# Binder edits against a BsuPI domain

The site on this BsuPI domain-containing intracellular proteinase inhibitor protein, from Candidatus Uhrbacteria, poses a mixed chemical problem. Aromatic rings sit among charged side chains and exposed backbone, and a binder must cover nonpolar surface while leaving polar groups with partners or access to water.

Target sequence: MHKTIGIAATLGMLVLMGAGCTTGNTVSADITVPPTVEEGADFPILVRVTNNYAEAKNLKSIKFDSDIFKGLYMNDSVPEEDDWNSAADGSYTSFYDQLVVSPGSSRDVTLNMNALWEGDYLGNMEICFEGVEPCLLETTSVRVTAAQ

Starting design, a 63-residue minibinder: QILSERKKKSLEKLIRVFRKEADEKKEKGKKVSKRFIFQLEFLAKEQGYEEEFKKFLKEYLKQ

Modelled complex:
């Protein structure tokens, strides 16, 4: 989400012109994940995407850097992936065919993960809407501690 | 190859994770997904025992 930019204005229109100018239509994403989980635990990564365009937009894909999968694995996605790609470098992409996000609305994708190894897993996620460039880049971090 | 004790225990854990999932799927009349296998192979690669894990998979899938 872009921040408001203030601009100087004339007397009668001053307040209106300087009040909360925003950039044009955009999309955004917010990642929610437990900062710490125990080894062996299942946990969610919640990806909330928001469409601030006046027309519907489709979420096309969520890609994960290989660093995230060095000690975690994915059980499934809700909504279910329509396709997926696992690259030789270990990066992973979930694809969605018809995941519509209505104008001015948000939608959730829950990635159900498992924490296999102790460690700190920090990586980038790339979230792409059809016909919207550039893709969103977000970071995610999970610390996996020893199970008790 | 000869694995360190730490890597041996790590590999044993990965095998247990695979067996648990494979057993659960079998009880439901299903097969382990290719996605899950690929993810575990990548984990084995990062831990330095990819070939050993692949050998286990080959033996397991012959059953």
């Amino acid at each position: 989400m872009h921040k408001t930019i203030g601009i100087a204005a004339t007397l009668g229109m001053l307040v209106l012109m300087g009040a909360g100018c925003t950039t044009g239509n955009t999309v955004s994403a917010d990642i929610t994940v437990p900062p710490t989980v125990e080894e062996g635990a299942d946990f969610p990564i919640l990806v909330r995407v928001t469409n601030n365009y006046a027309e519907a937009k489709n979420l096309k894909s969520i890609k994960f850097d290989s660093d995230i999968f060095k000690g975690l694995y994915m059980n499934d996605s809700v909504p279910e992936e329509d396709d997926w790609n696992s690259a030789a470098d270990g990066s992973y992409t979930s694809f969605y065919d018809q995941l519509v996000v209505s104008p001015g609305s948000s939608r959730d994708v829950t990635l159900n993960m498992n924490a296999l190894w102790e460690g700190d897993y920090l990586g980038n996620m790339e979230i792409c809407f059809e016909g919207v460039e550039p893709c969103l880049l977000e970071t995610t971090s999970v610390r996996v501690t020893a199970a008790q | 190859q000869i694995l360190s004790e730490r890597k041996k225990k790590s590999l044993e854990k990965l095998i247990r994770v695979f067996r648990k999932e494979a057993d659960e799927k079998k009880e439901k009349g299903k097969k382990v997904s290719k996605r899950f296998i690929f993810q575990l192979e990548f984990l084995a690669k990062e831990q330095g025992y990819e070939e050993e894990f692949k050998k286990f998979l080959k033996e397991y899938l012959k059953q």

The binder meets the site with its first two helices, and every edited position is the binder's. All structures and outcomes here come from computation, not from measurement.

## 1. K to I at position 13

In helix 1, K13 forms a salt bridge with the target's E39, hydrogen-bonds to the L116 backbone and rests against L116 and W117. With isoleucine, predicted affinity moves downward. I13 only grazes L116 and W117, and the missing amine probably explains the drop.

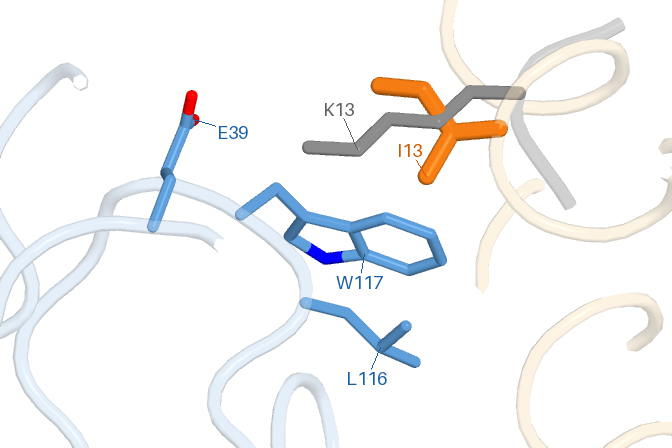
K to I at position 13 near target E39, L116 and W117, with the old side chain gray, the new one orange and target residues blue. In every panel, a dashed line is a polar contact in that particular model; the text follows the consensus of the predictions, so the two can differ.

## 2. V to A at position 17

V17, a turn further along, lies against the target's Y73. The edit is predicted to be unfavorable. Alanine still reaches Y73, but the binder's K13 loses its backbone hydrogen bond and F42 leaves the target's F69 and K70. Valine's bulk may help seat the helices.

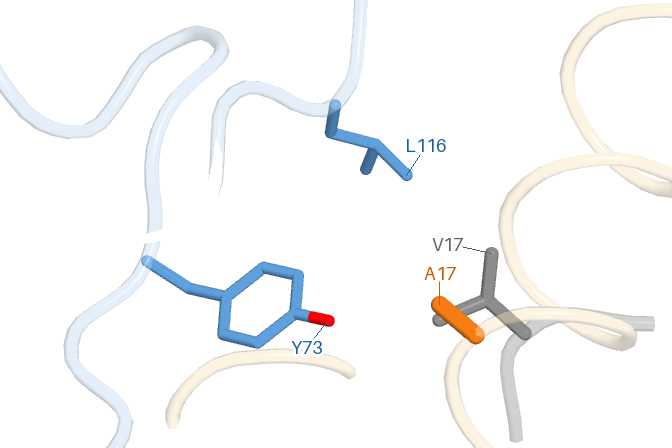
V to A at position 17, with target Y73 and L116.

## 3. K to F at position 13, F to D at position 36

K13 pairs with the target's E39, while F36 in helix 2 contacts Y73. Per the model, these edits probably impair recognition severely. No reliable bound arrangement emerges. Losing the salt bridge and putting a carboxylate beside an aromatic ring could both contribute.

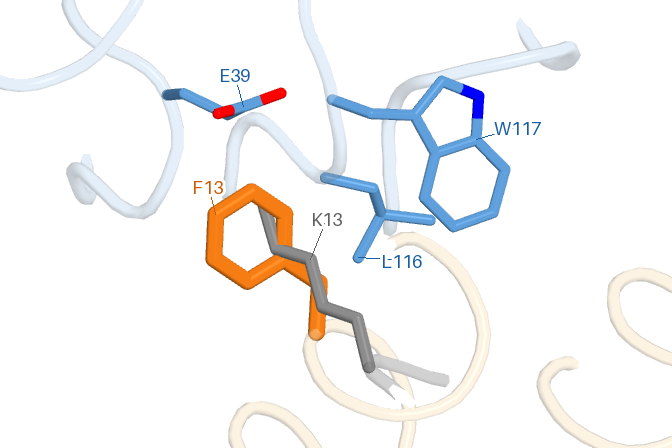
K to F at position 13, with target E39, L116 and W117.

## 4. F to A at position 38

F38, in helix 2, leans on the target's S86. Under this edit, predicted affinity moves upward, and the mutant becomes the best design so far. A38 contacts the target's W84, and the binder's K45 gains a hydrogen bond to the A88 backbone. Removing the ring may let the helix settle more comfortably.

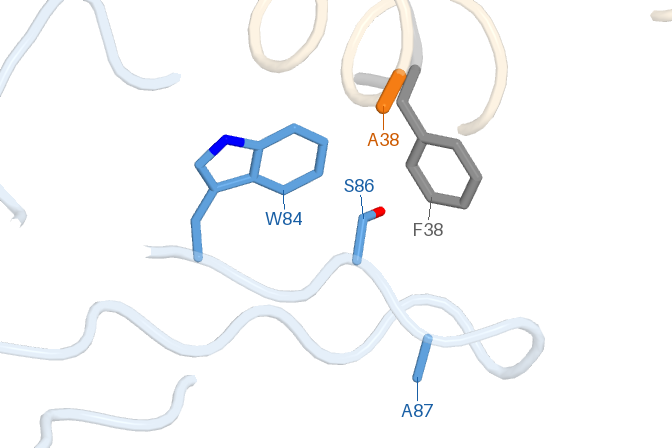
F to A at position 38, with target W84, S86 and A87.

## 5. R to K at position 35, L to M at position 40, Q to K at position 47

In helix 2, R35 pairs with the target's E81, contacts W84 and Y92, and hydrogen-bonds to the M74 and N75 backbone. L40 brushes Y73, and Q47 rests on W117.

The combination is predicted to be favorable and is carried forward. K35 keeps the salt bridge and aromatic contacts but drops the backbone bonds, M40 meets Y73 more fully, and K47 stays on W117. Flexible methionine may fit better, though no edit can be credited alone.

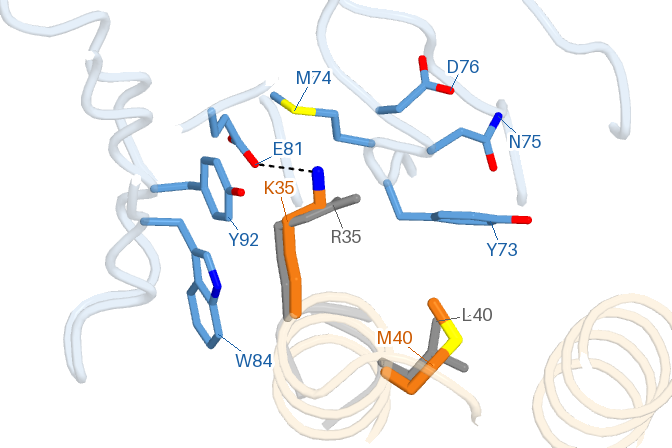
R to K at position 35 and L to M at position 40, with target residues including Y73, E81, W84 and Y92.

## 6. K to I at position 13

In the updated binder, K13 still engages the target's E39, L116 backbone and W117. Per the model, isoleucine probably impairs recognition sharply. Both polar links vanish, and a regained contact between binder L43 and target Y73 evidently cannot compensate.

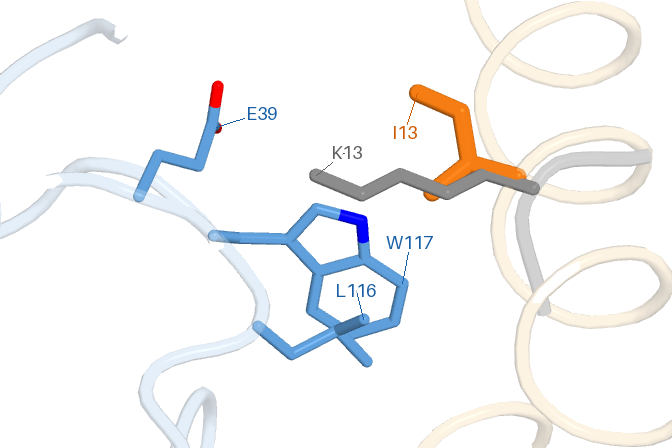
K to I at position 13, with target E39, L116 and W117.

## 7. F to Y at position 36

F36 sits against the target's Y73. With tyrosine, computed affinity falls. The ring keeps that contact, so the contacts do not explain the loss; the added hydroxyl may be awkward to accommodate.

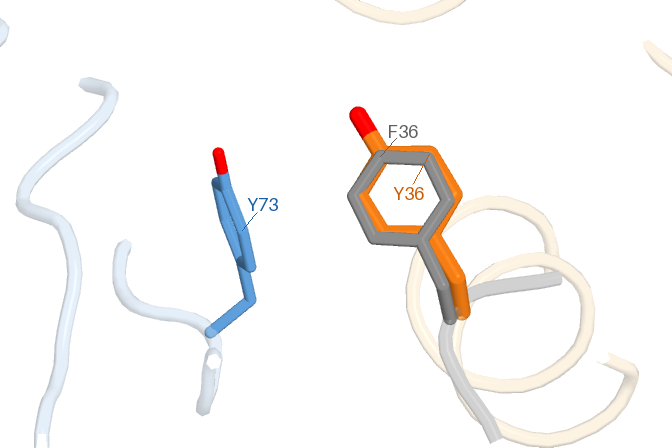
F to Y at position 36, with target Y73.

## 8. L to Q at position 14, K to L at position 47

L14, in helix 1, skims the target's L116 and W117, while K47 lies on W117. The pair is predicted to be favorable, giving a new best design so far.

Both new side chains contact W117. The binder's S33 gains a hydrogen bond to the target's Y73, and K35 reaches Y73 and the M74 backbone. Meanwhile, binder K13 loses its backbone bond and V17 loosens. Leucine plausibly suits the indole ring, with glutamine at its edge, but their contributions are not separated.

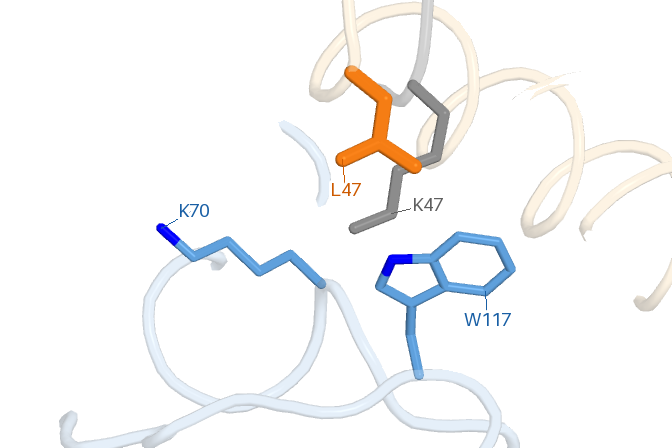
K to L at position 47, with target K70 and W117.

## 9. S to L at position 10, K to I at position 13, L to K at position 43

Binder S10 grazes the target's W117, K13 and L43 rest against it, and K13 also pairs with E39. Per the model, this mutant probably recognizes the target far less well. Its placement is uncertain. Losing the salt bridge is a likely contributor, and the new charge at position 43 may add to the damage.

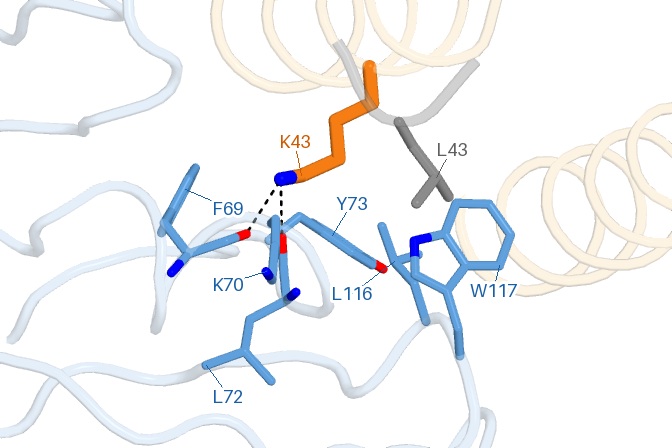
L to K at position 43, with target residues including K70, Y73, L116 and W117.

## 10. V to A at position 17

V17 now makes only glancing contact with the target's L116 and W117. Under alanine, predicted affinity drops steeply, and no dependable complex is modelled. Such light contacts do not explain this; valine may instead support the binder's own helix packing.

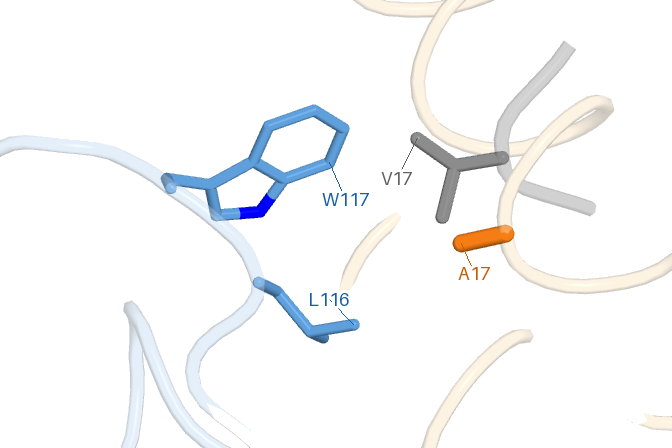
V to A at position 17, with target L116 and W117.

## 11. L to K at position 43

L43, in helix 2, lies against the target's W117. Lysine is predicted to be strongly unfavorable. It still meets W117, but binder F36, Q39 and L47 lose their respective contacts with target L116, Y73 and W117. A charge in this largely nonpolar patch probably unsettles its neighbors.

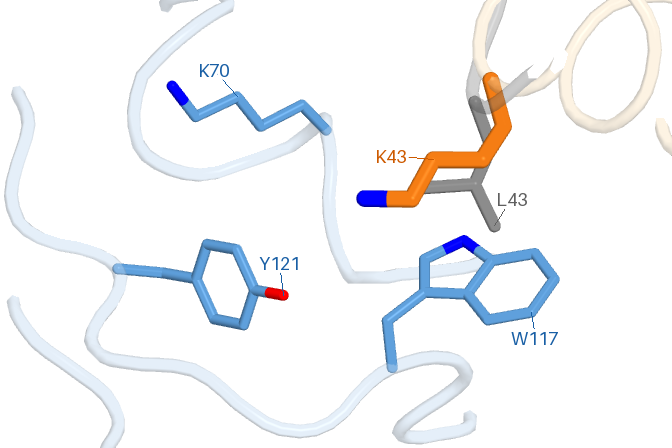
L to K at position 43, with target K70, W117 and Y121.

## 12. Q to M at position 14, F to L at position 42, L to M at position 47

Q14 and L47 flank the target's W117, and F42 covers K70, D89 and G90. Per the model, these edits probably weaken recognition greatly. Both methionines keep W117, but L42 only skims the target's S86 to A88 stretch and G90, and binder Q39 loses its bond to the K70 backbone. The missing ring is a plausible cause, though it is not tested alone.

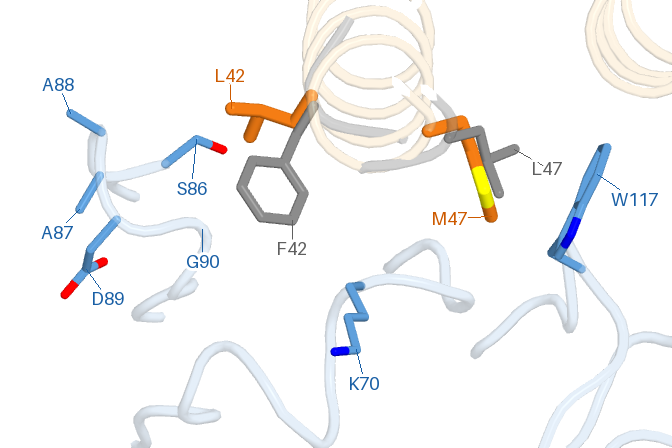
F to L at position 42 and L to M at position 47, with target residues including K70, D89, G90 and W117.

## 13. K to L at position 13

K13 bridges to the target's E39 while lying along W117. With leucine, expected affinity moves far downward, and the model cannot place the binder with confidence. As with isoleucine, a hydrocarbon side chain apparently cannot replace the charge pair.

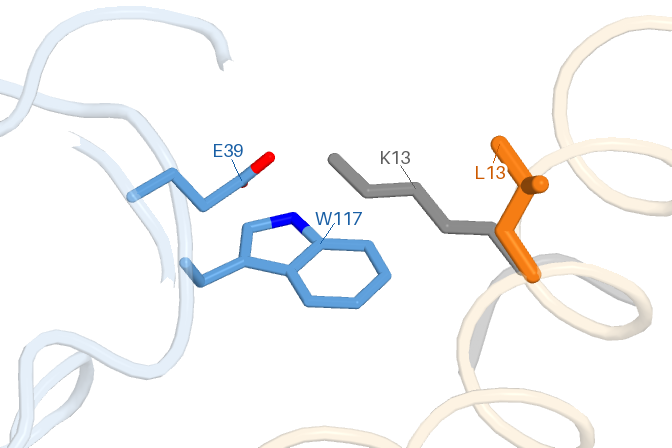
K to L at position 13, laid onto the earlier design's pose, with target E39 and W117.

## 14. S to A at position 10, K to I at position 13, V to I at position 17

Binder S10 and V17 lightly touch the target's W117, V17 also brushes L116, and K13 pairs with E39. The set is predicted to be highly unfavorable, with no trustworthy docking. Losing K13 could suffice, so little can be inferred about the other edits.

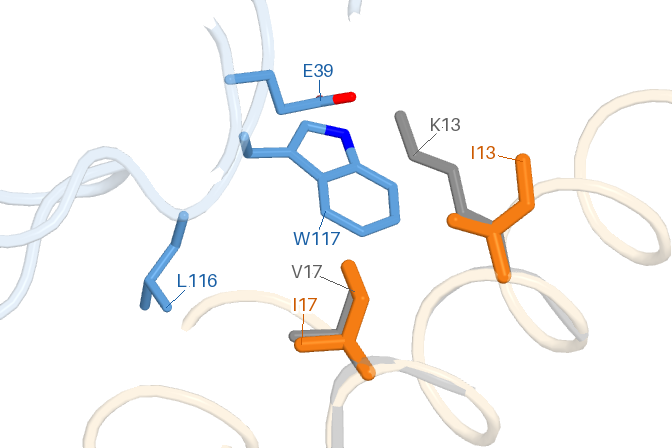
K to I at position 13 and V to I at position 17, laid onto the earlier design's pose, with target E39, L116 and W117.

## 15. S to L at position 10, L to K at position 43

S10 sits at the fringe of the target's W117, and L43 presses against it. Per the model, the pair probably impairs recognition badly. The binder shifts, L10 finds no lasting partner, and K43 contacts target L116 and hydrogen-bonds to the F69 and L72 backbone. Binder S33 and K35 lose Y73, suggesting that satisfying the new amine costs contacts elsewhere.

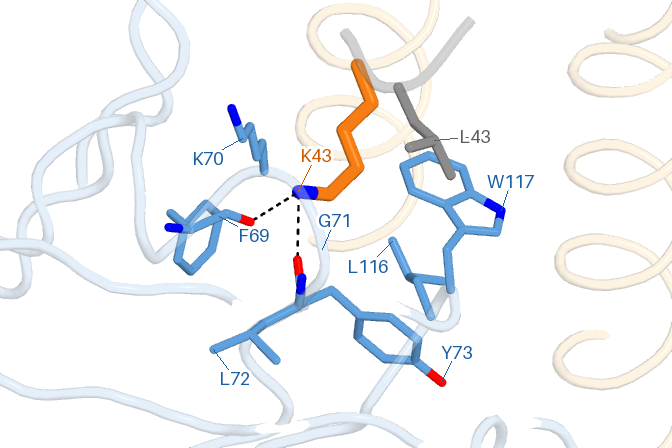
L to K at position 43, with target residues including F69, L72, L116 and W117.

## 16. L to K at position 43, Y to F at position 49

L43 contacts the target's W117, which Y49, in a binder loop, just reaches. Under these edits, predicted affinity falls sharply. K43 stays on W117 and binder M40 joins it, but K13 leaves the ring and F49 has no stable target contact. Lysine at position 43, damaging by itself, is the likelier cause.

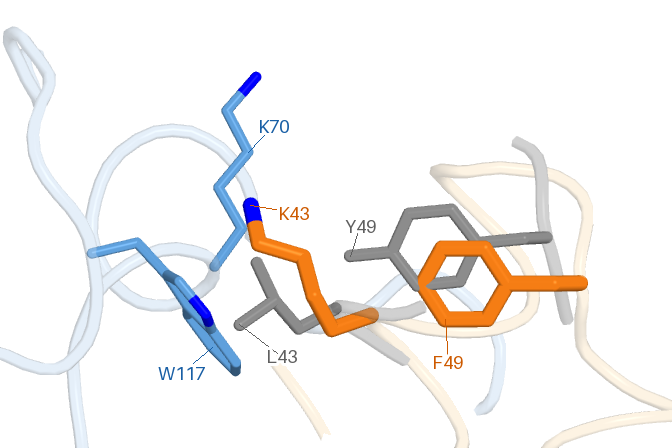
L to K at position 43 and Y to F at position 49, with target K70 and W117.

## 17. K to E at position 34, Q to I at position 39, L to R at position 43

In helix 2, K34 grazes the target's W84 and L43 meets W117. Q39 hydrogen-bonds to the backbone of F69, K70 and L72 and contacts F69 and Y73. The combination is predicted to be very unfavorable, leaving the bound position unresolved. Isoleucine cannot make glutamine's hydrogen bonds, and arginine again charges position 43, but the individual effects are unknown.

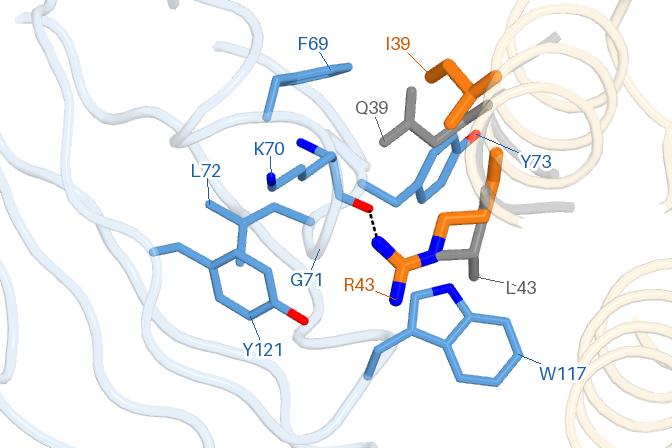
Q to I at position 39 and L to R at position 43, with target residues including F69, K70, L72 and W117.

## What the predictions favor

Mutant 8 is the best overall, with a confidently modelled interface and far better predicted binding than the start. It carries the edits of mutants 4, 5 and 8, leaving Q14, K35, A38, M40 and L47.

Final design: QILSERKKKSLEKQIRVFRKEADEKKEKGKKVSKKFIAQMEFLAKELGYEEEFKKFLKEYLKQ

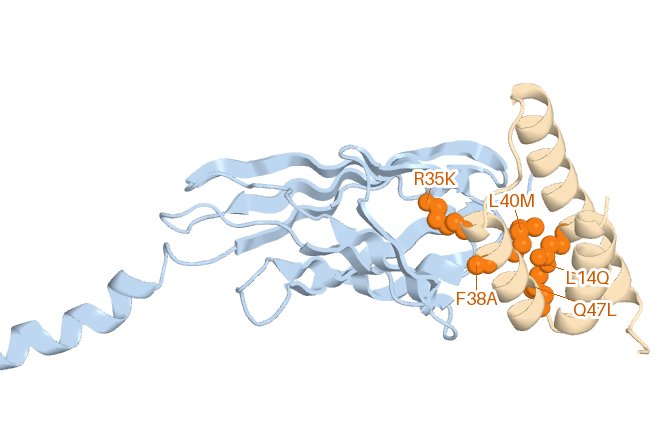
The final complex, with the target pale blue, the binder pale orange and side chains that differ from the start as orange spheres.

The predictions favor lysine at binder position 13, pairing with the target's E39, and leucine at 43, against W117. Binder Q14 and L47, introduced together, also meet that ring. Single edits support valine over alanine at 17, phenylalanine over tyrosine at 36 beside the target's Y73, and alanine over phenylalanine at 38.

The modelled interface also uses a positive side chain at binder position 35 for the target's E81, W84 and Y92, serine at 33 for Y73, glutamine at 39 for exposed backbone, and an aromatic ring at 42 over K70, D89 and G90. None of these is tested alone. The clearest things to avoid are a hydrophobic replacement at 13, a positive charge at 43 and lost bulk at 17.